User: An arginine sits on a helix in the binding site of this target, a bacterial MoaD/ThiS family protein. How does the starting antibody Fv meet it?
Target: MNVKIKLFQDYKQYHDTPEYELELPAGTTAGEIVRQLGIKGPELAYLILILKGKRVYEEYVLQDGDELVFAAPIGGG
Starting design: VH: EVKLVESGGGLVAPGGSLKLSCAASGFTLSVSVMSWVRQTPEKRLEWVAYILGLTGKIYYPDTVKGRFTISRDNAKNTLYLQMSSLKSEDTAIYYCIRDTWTSTYWGQGTTLTVSS VL: DVLMTQTPLSLPVSLGDQASISCRSSQTLVYSKGKADLEWYLQKPGQSPKLLIYRASNRASGVPDRFSGSGSGTDFTLKISRVEAEDLGVYYCFQDYDPPLTFGGGTKLEIK

Co-folded model of the target and the binder:
């Protein structure tokens, strides 16, 4: 399946381009992407995952054509 | 089936070099988080390196930084650990590990002995 | 560096006993409410370590339900409700939250 990844704010440091596509096995969760990007410590603790304008969590099973957004809370900045 | 087979261990004098290999099958190494972990003769487990699948970014603890290099050959689906300036404290069984969100897969290990 | 301290170092048991192994980290491993990057491994004699518990409380595939993990913050526990002969070996906790990634020193589960 194909999933688009969008990295905002400090999460852009985790990939050469802020947007890219991945071909993933069926059943891959959002948490697997977080782990593969190497997001750890406080940046993991503040991370918000967004899909279709709604927050999702690491247990969310990705579907073909999903766009998964990585962002931090605004207002602490 | 996920399978990891380490090779390349042996006996090396202090200051020497050695390259370990890990042949991977049943998954695509280039999009996986891969690690090396070693087990000392005292049975302590120590993380040695990891490489991120998506970006290829690499991390080492200070104990091996500058002496060890993790790398991969995506065409051969093989992970490597190049070791140099070896010390007696590097003596261990070296395990190749695939890390996923819900599991880890370990090879059988390959043994490095650093002795004069 | 996150120091991982396991107690006890050795845990002699009889088959059928409940066993409890403690792991304490020098800093929090919690990254989200109810979620911590703490793993438990079992290394049986002559084998490589195998994952039992991930993210503090989730059993890995194929792990019997007599194994349970709990804890939060800096204090974590692995429990075995009824020890079987196949459970003997060395148990390690591991943090995958803050590099350098670190293991506890191990707890040997052995027959009295």
């Amino acid at each position: 399946m194909n999933v688009k990844i969008k990295l905002f704010q400090d999460y852009k440091q985790y990939h050469d381009t802020p947007e890219y596509e991945l071909e993933l096995p069926a059943g891959t969760t959002a948490g697997e992407i977080v782990r593969q990007l190497g997001i750890k410590g406080p940046e993991l603790a503040y991370l918000i995952l967004i899909l279709k304008g709604k927050r999702v969590y690491e247990e969310y099973v990705l579907q073909d054509g999903d766009e998964l957004v990585f962002a931090a809370p605004i207002g602490g900045g | 089936e996920v399978k990891l087979v380490e090779s390349g261990g042996g006996l090396v004098a202090p200051g020497g070099s050695l390259k370990l290999s890990c042949a991977a099958s049943g998954f695509t190494l280039s999009v996986s988080v891969m690690s090396w972990v070693r087990q000392t003769p005292e049975k302590r487990l120590e993380w040695v390196a990891y490489i991120l699948g998506l970006t290829g970014k690499i991390y080492y603890p200070d104990t091996v930084k500058g002496r060890f290099t993790i790398s991969r050959d995506n065409a051969k689906n093989t992970l490597y650990l190049q070791m140099s300036s070896l010390k007696s404290e590097d003596t261990a069984i070296y395990y190749c590990i695939r890390d996923t969100w819900t599991s880890t897969y370990w090879g059988q290990g390959t043994t490095l002995t650093v002795s004069s | 560096d996150v120091l991982m301290t396991q107690t006890p170092l050795s845990l002699p048991v009889s088959l059928g006993d409940q066993a409890s192994i403690s792991c304490r980290s020098s800093q929090t491993l919690v990254y989200s409410k109810g979620k911590a990057d703490l793993e438990w491994y079992l290394q049986k004699p002559g084998q490589s370590p195998k994952l039992l518990i991930y993210r503090a409380s989730n059993r890995a595939s194929g792990v019997p339900d007599r194994f349970s993990g709990s804890g939060s913050g800096t204090d974590f526990t692995l429990k075995i409700s009824r020890v079987e002969a196949e459970d003997l070996g060395v148990y390690y906790c591991f943090q995958d939250y803050d590099p350098p990634l670190t293991f506890g020193g191990g707890t040997k589960l052995e027959i009295k």

Expert: That is target R35, which forms salt bridges with heavy D99 and light D96, numbering sequentially along each chain. The heavy chain covers its helix, while the light chain reaches target K40, G41 and the acidic pair E58 and E59. All structures and effects here come from computer prediction, with no experimental confirmation.

User: What does light K to N at position 35 do?

Expert: It scores about level with the start, which remains the running best. This CDR-L1 lysine forms salt bridges with target E58 and E59, which asparagine only grazes. Light Y31 also loses its hold on E58, but light S32 gains a hydrogen bond there and light K33 meets target Y57, perhaps compensating.

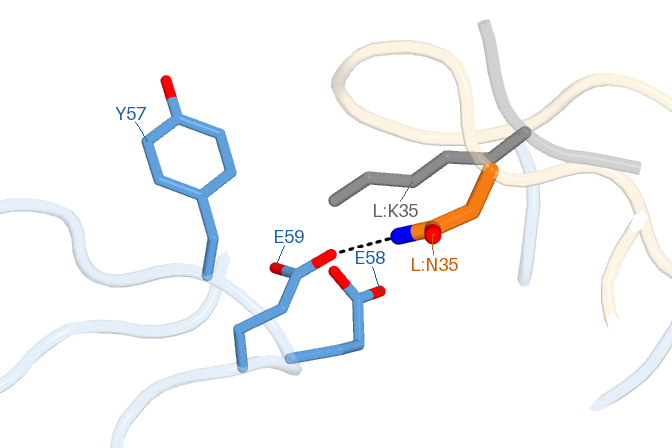
Light K to N at position 35 near target Y57, E58 and E59, with the old side chain gray, the new one orange and target residues blue. Only one of the repeated predictions is pictured each time, with dashes for its possible hydrogen bonds; the text goes by what most predictions agree on, which may be fewer bonds.

User: And heavy K to S at position 57?

Expert: That is predicted to weaken binding. From CDR-H2, the lysine hydrogen bonds to the backbone of target Q13. Serine may be too short to reach, though the variant's placement is too uncertain to tell.

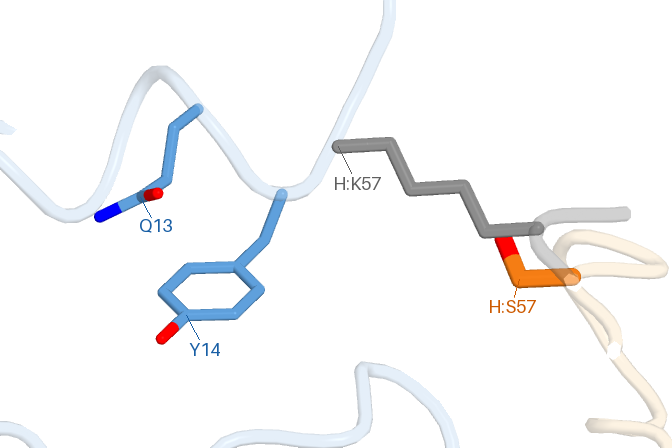
Heavy K to S at position 57, with target Q13 and Y14.

User: How does light Y to R at position 97 fare?

Expert: It scores below the running best. This CDR-L3 tyrosine lies against target G41, hydrogen bonding to its backbone through both main chain and side chain. Glycine leaves an open surface that plausibly suits a flat ring, but the arginine variant has no reliable structure for comparison.

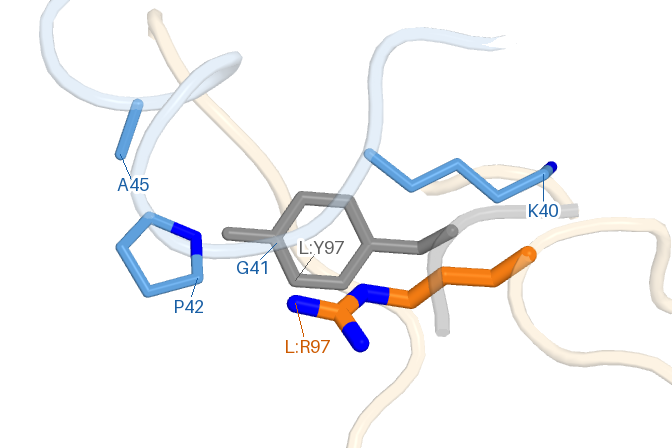
Light Y to R at position 97, with target K40, G41, P42 and A45.

User: What about light R to Y at position 55?

Expert: The variant is expected to be a weaker binder. The CDR-L2 arginine forms a salt bridge with target E58, although it also lies near the like charge of target R35. Tyrosine removes the charge, and with the resulting complex poorly defined, the cause stays open.

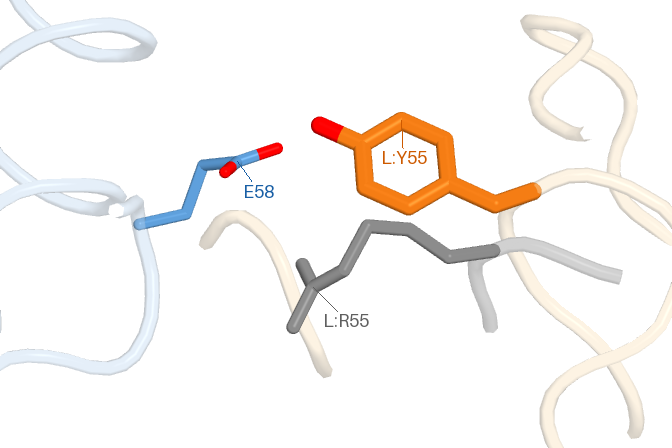
Light R to Y at position 55, with target E58.

User: What follows from heavy W to P at position 101?

Expert: Binding is predicted to weaken. The CDR-H3 tryptophan rests on target G31, E32 and E58, and its backbone hydrogen bonds to E32. Proline lacks both the broad ring and a backbone NH, a plausible cost, although the prediction cannot settle how this variant sits.

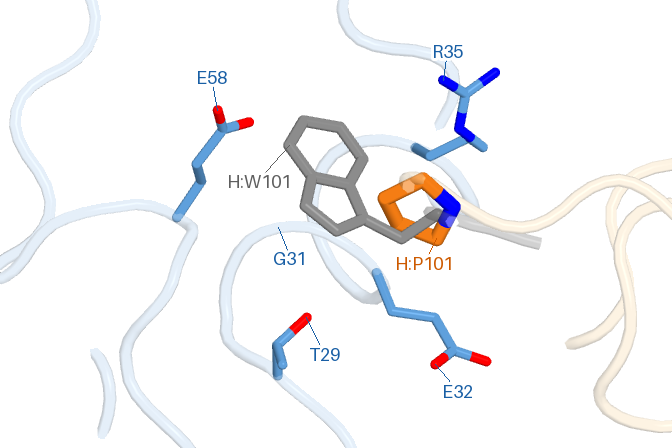
Heavy W to P at position 101, with target T29, G31, E32, R35 and E58.

User: And light D to N at position 96?

Expert: It scores above the start and becomes the running best. The CDR-L3 aspartate forms salt bridges with target R35 and K40. Asparagine gives those up, keeps the backbone hydrogen bond to K40 and adds one from its side chain. Light D37 now pairs with target R35, while heavy D99 stops packing against it. With other acids available to that arginine, a neutral amide may fit better here.

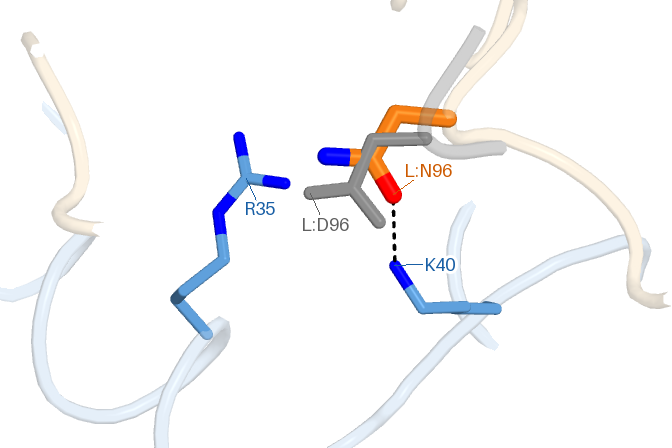
Light D to N at position 96, with target R35 and K40.

User: What happens with light L to D at position 101?

Expert: It is expected to be a much weaker binder. This CDR-L3 leucine only brushes target K40, and the variant cannot be placed with confidence, so contacts do not explain the drop. Possibly a charge disturbs the loop's own packing.

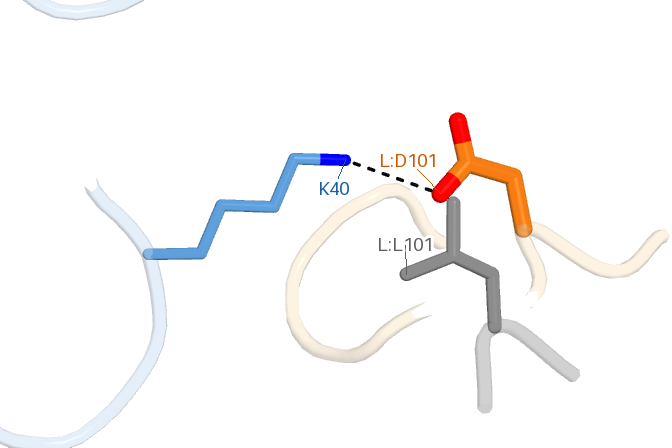
Light L to D at position 101, with target K40.

User: How about heavy V to A at position 33?

Expert: The change is predicted to weaken binding. Valine in CDR-H1 packs against target R35 and Q36, which the smaller alanine hardly reaches, probably leaving a gap. Heavy T55 gains contact with target Y14, but light Y31 loses its hydrogen bond to target E58.

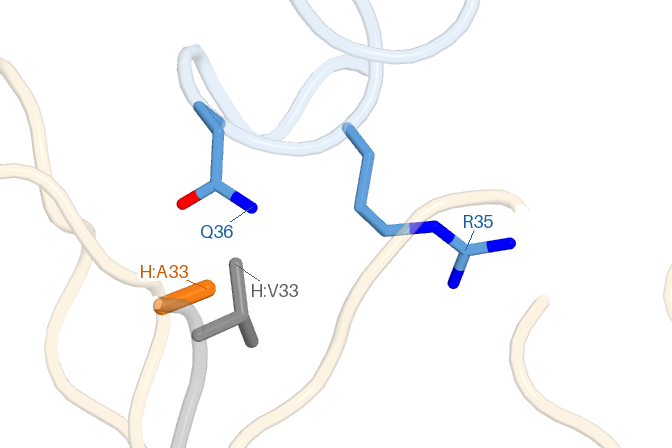
Heavy V to A at position 33, with target R35 and Q36.

User: What does light D to N at position 98 do?

Expert: This variant is expected to be a stronger binder and is carried forward as the running best. The CDR-L3 aspartate skims target G41, the asparagine skims G41 and P42, and heavy V33 stops packing against target R35. Those contacts do not explain the gain, though shedding an unpaired charge at the rim might help.

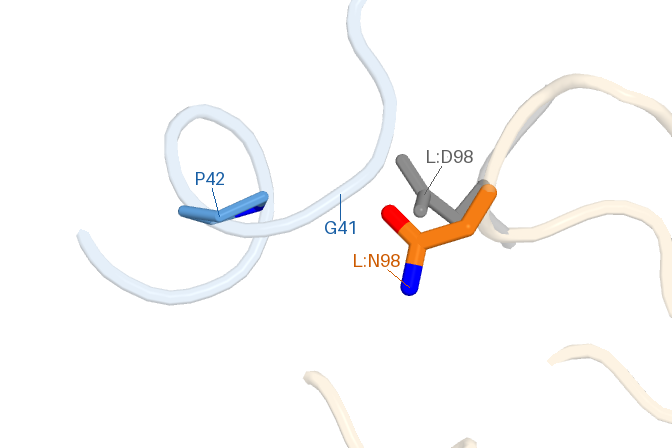
Light D to N at position 98, with target G41 and P42.

User: And light Y to V at position 97?

Expert: It scores far below the running best. Valine keeps the main-chain hydrogen bond to target G41 but loses the side-chain bond and the packing on G41 and L44. Light L101 gains contact with target K40, while light Y31 and K35 lose their bonds to target E58. Taken with the arginine result, this suggests the position needs tyrosine's ring and hydroxyl.

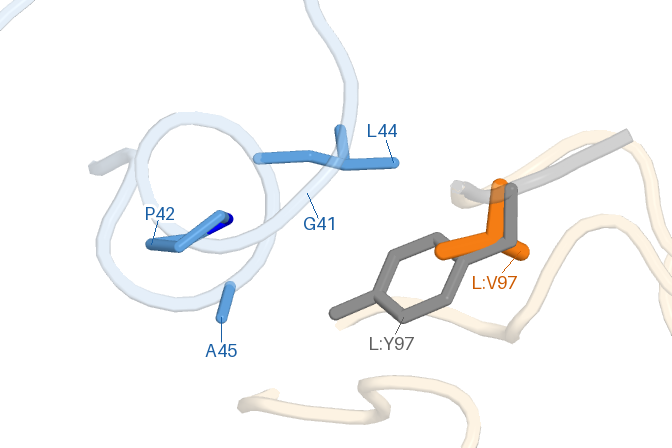
Light Y to V at position 97, with target G41, P42, L44 and A45.

User: What about light K to R at position 35?

Expert: Predicted binding is essentially unchanged, so the lysine stays. Arginine preserves the salt bridges to target E58 and E59 and packs against E58 as light Y31 stops doing so. Light K33 meets target Y57. Since asparagine also scores level, this position appears tolerant.

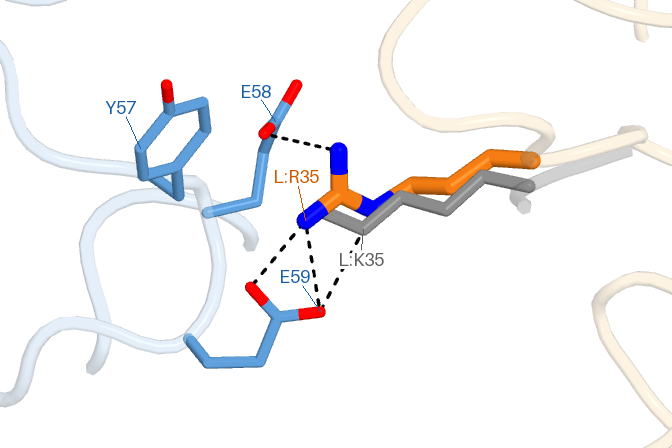
Light K to R at position 35, with target Y57, E58 and E59.

User: How does heavy W to H at position 101 compare?

Expert: It is predicted to weaken binding. Histidine still touches target G31 and E32, but loses tryptophan's reach to target R35 and E58 and the backbone hydrogen bond to E32. As with proline, a smaller side chain seems unable to span this surface.

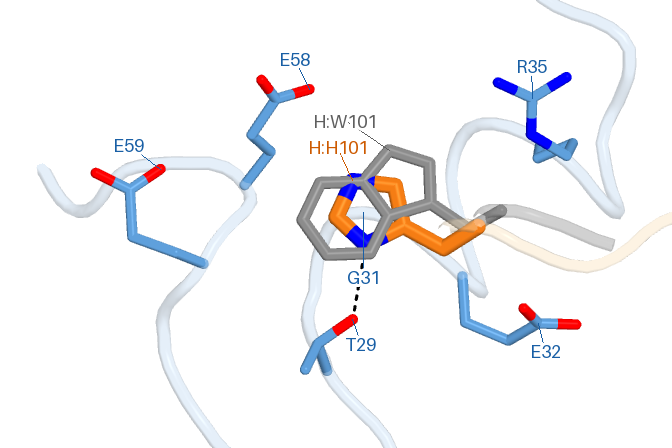
Heavy W to H at position 101, with target T29, G31, E32, R35, E58 and E59.

User: And light R to S at position 55?

Expert: That scores below the running best. Here the arginine's only notable interaction is a potentially repulsive approach to target R35, and serine makes no lasting contact, so direct contacts do not explain the loss. Heavy W101 comes away from target E32, hinting that the arginine supports its neighbors in a way serine, and perhaps tyrosine, cannot.

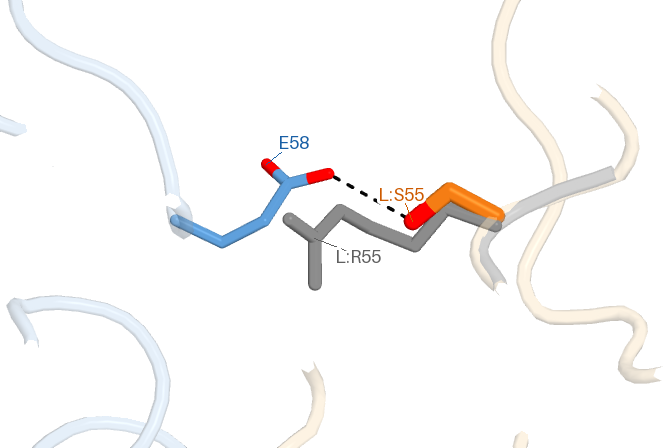
Light R to S at position 55, with target E58 and the old binder laid onto the new pose.

User: What comes of heavy T to R at position 100?

Expert: A weaker binder is expected. This CDR-H3 threonine lightly touches target E32 and R35. Arginine forms a salt bridge with E32, and light R55 trades its closeness to target R35 for salt bridges with E58 and E59. These apparently favorable contacts leave the decline unexplained, though a long cation beside target R35 may be awkward.

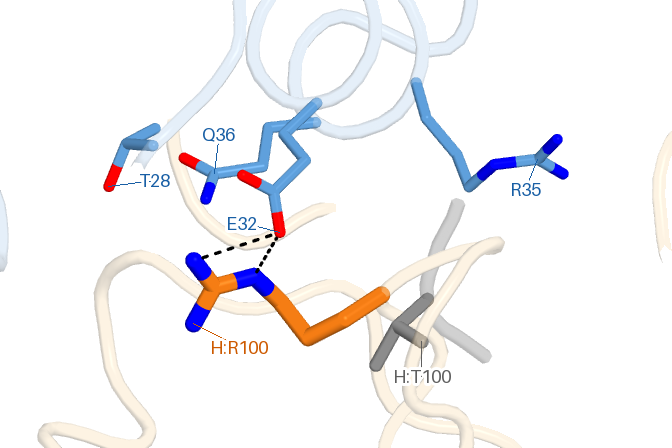
Heavy T to R at position 100, with target T28, E32, R35 and Q36.

User: What about light Y to I at position 31?

Expert: It is predicted to weaken binding greatly. The CDR-L1 tyrosine packs across target L44, A45 and E58 and hydrogen bonds to E58. Isoleucine keeps L44 and gains a main-chain bond to A45, but loses E58. Light K35 and Y97 also lose contacts, despite extra packing by heavy V33 and W101. Tyrosine probably anchors this region by linking a hydrophobic patch to an acid.

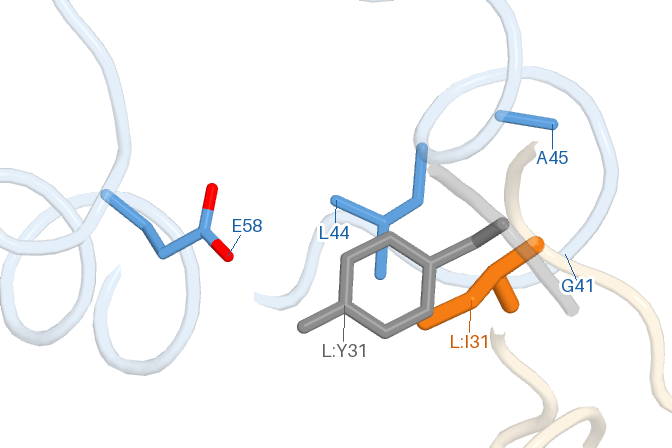
Light Y to I at position 31, with target G41, L44, A45 and E58.

User: And light N to D at position 96?

Expert: The reversal scores below the running best. Aspartate regains its salt bridges with target R35 and K40, while light D37 loses its own with R35. This mirrors the earlier change and suggests that the two aspartates compete for the arginine.

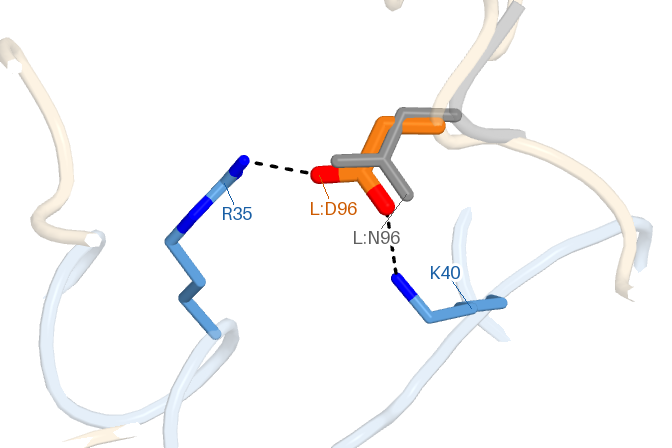
Light N to D at position 96, with target R35 and K40.

User: How does heavy L to I at position 52 fare?

Expert: It is predicted to strengthen binding and becomes the running best. Leucine in CDR-H2 rests on target G38, whereas isoleucine rests on target L37. The two are the same size, so the earlier branch point probably gives a better fit at the end of the helix.

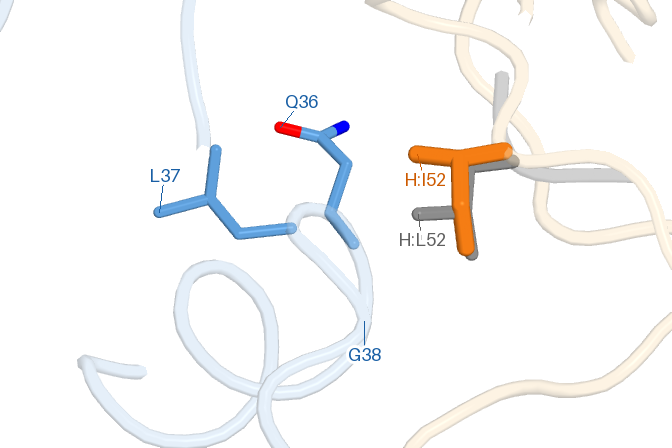
Heavy L to I at position 52, with target Q36, L37 and G38.

User: What does light D to Y at position 37 do?

Expert: The variant scores far below the running best. This CDR-L1 position exchanges its salt bridge with target R35 for packing on target L44. Heavy D99 packs against target R35 again, but heavy V31 loses its hydrogen bond to target Q36, and light Y31 loses contact with A45 and its bond to E58. The bulky ring likely shifts the interface as well as removing a useful charge.

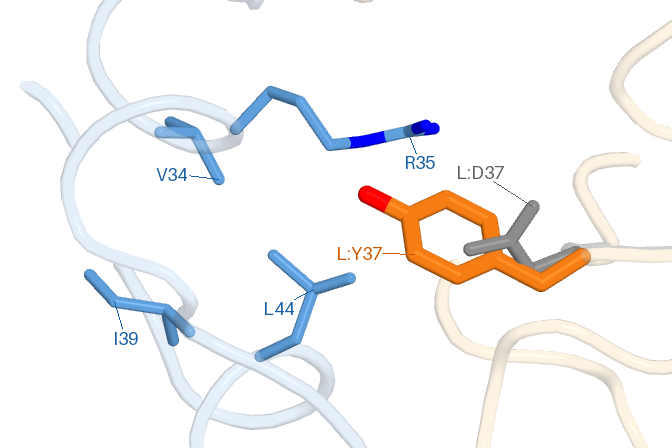
Light D to Y at position 37, with target V34, R35, I39 and L44.

User: Which design is best overall?

Expert: It carries light D to N at positions 96 and 98 and heavy L to I at position 52. It scores far above the start, with a confidently predicted interface.
Final design: VH: EVKLVESGGGLVAPGGSLKLSCAASGFTLSVSVMSWVRQTPEKRLEWVAYIIGLTGKIYYPDTVKGRFTISRDNAKNTLYLQMSSLKSEDTAIYYCIRDTWTSTYWGQGTTLTVSS VL: DVLMTQTPLSLPVSLGDQASISCRSSQTLVYSKGKADLEWYLQKPGQSPKLLIYRASNRASGVPDRFSGSGSGTDFTLKISRVEAEDLGVYYCFQNYNPPLTFGGGTKLEIK

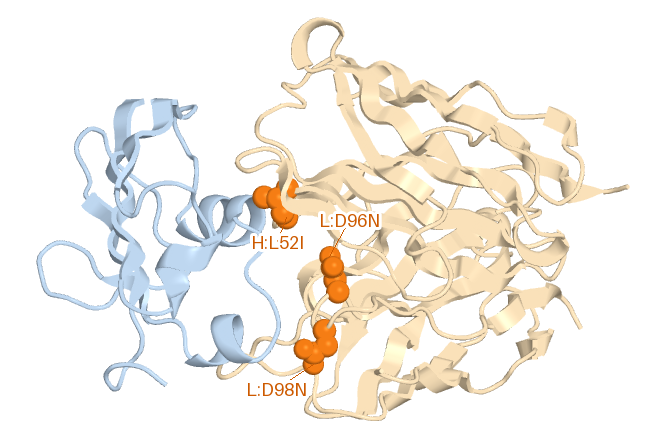
The whole final complex, with the target pale blue, the binder pale orange and side chains that differ from the start as orange spheres.

User: So what does this target want from a binder?

Expert: The predictions favor acids around target R35, supplied by heavy D99 and light D37 and E39, with neutral asparagine at light 96 beside target K40 and at light 98 on the rim. They favor large aromatics: light Y31 across target L44, A45 and E58, light Y97 over target G41, and heavy W101 on target G31, E32 and E58. Branched hydrophobic side chains suit heavy 33 and 52, against target Q36 and L37. Heavy K57, reaching target Q13, and light R55 are worth keeping, while light 35 is flexible.

They disfavor shrinking those aromatics or heavy V33, tyrosine at light 37, aspartate at light 101 and arginine at heavy 100. On this target, an added salt bridge does not by itself improve predicted binding.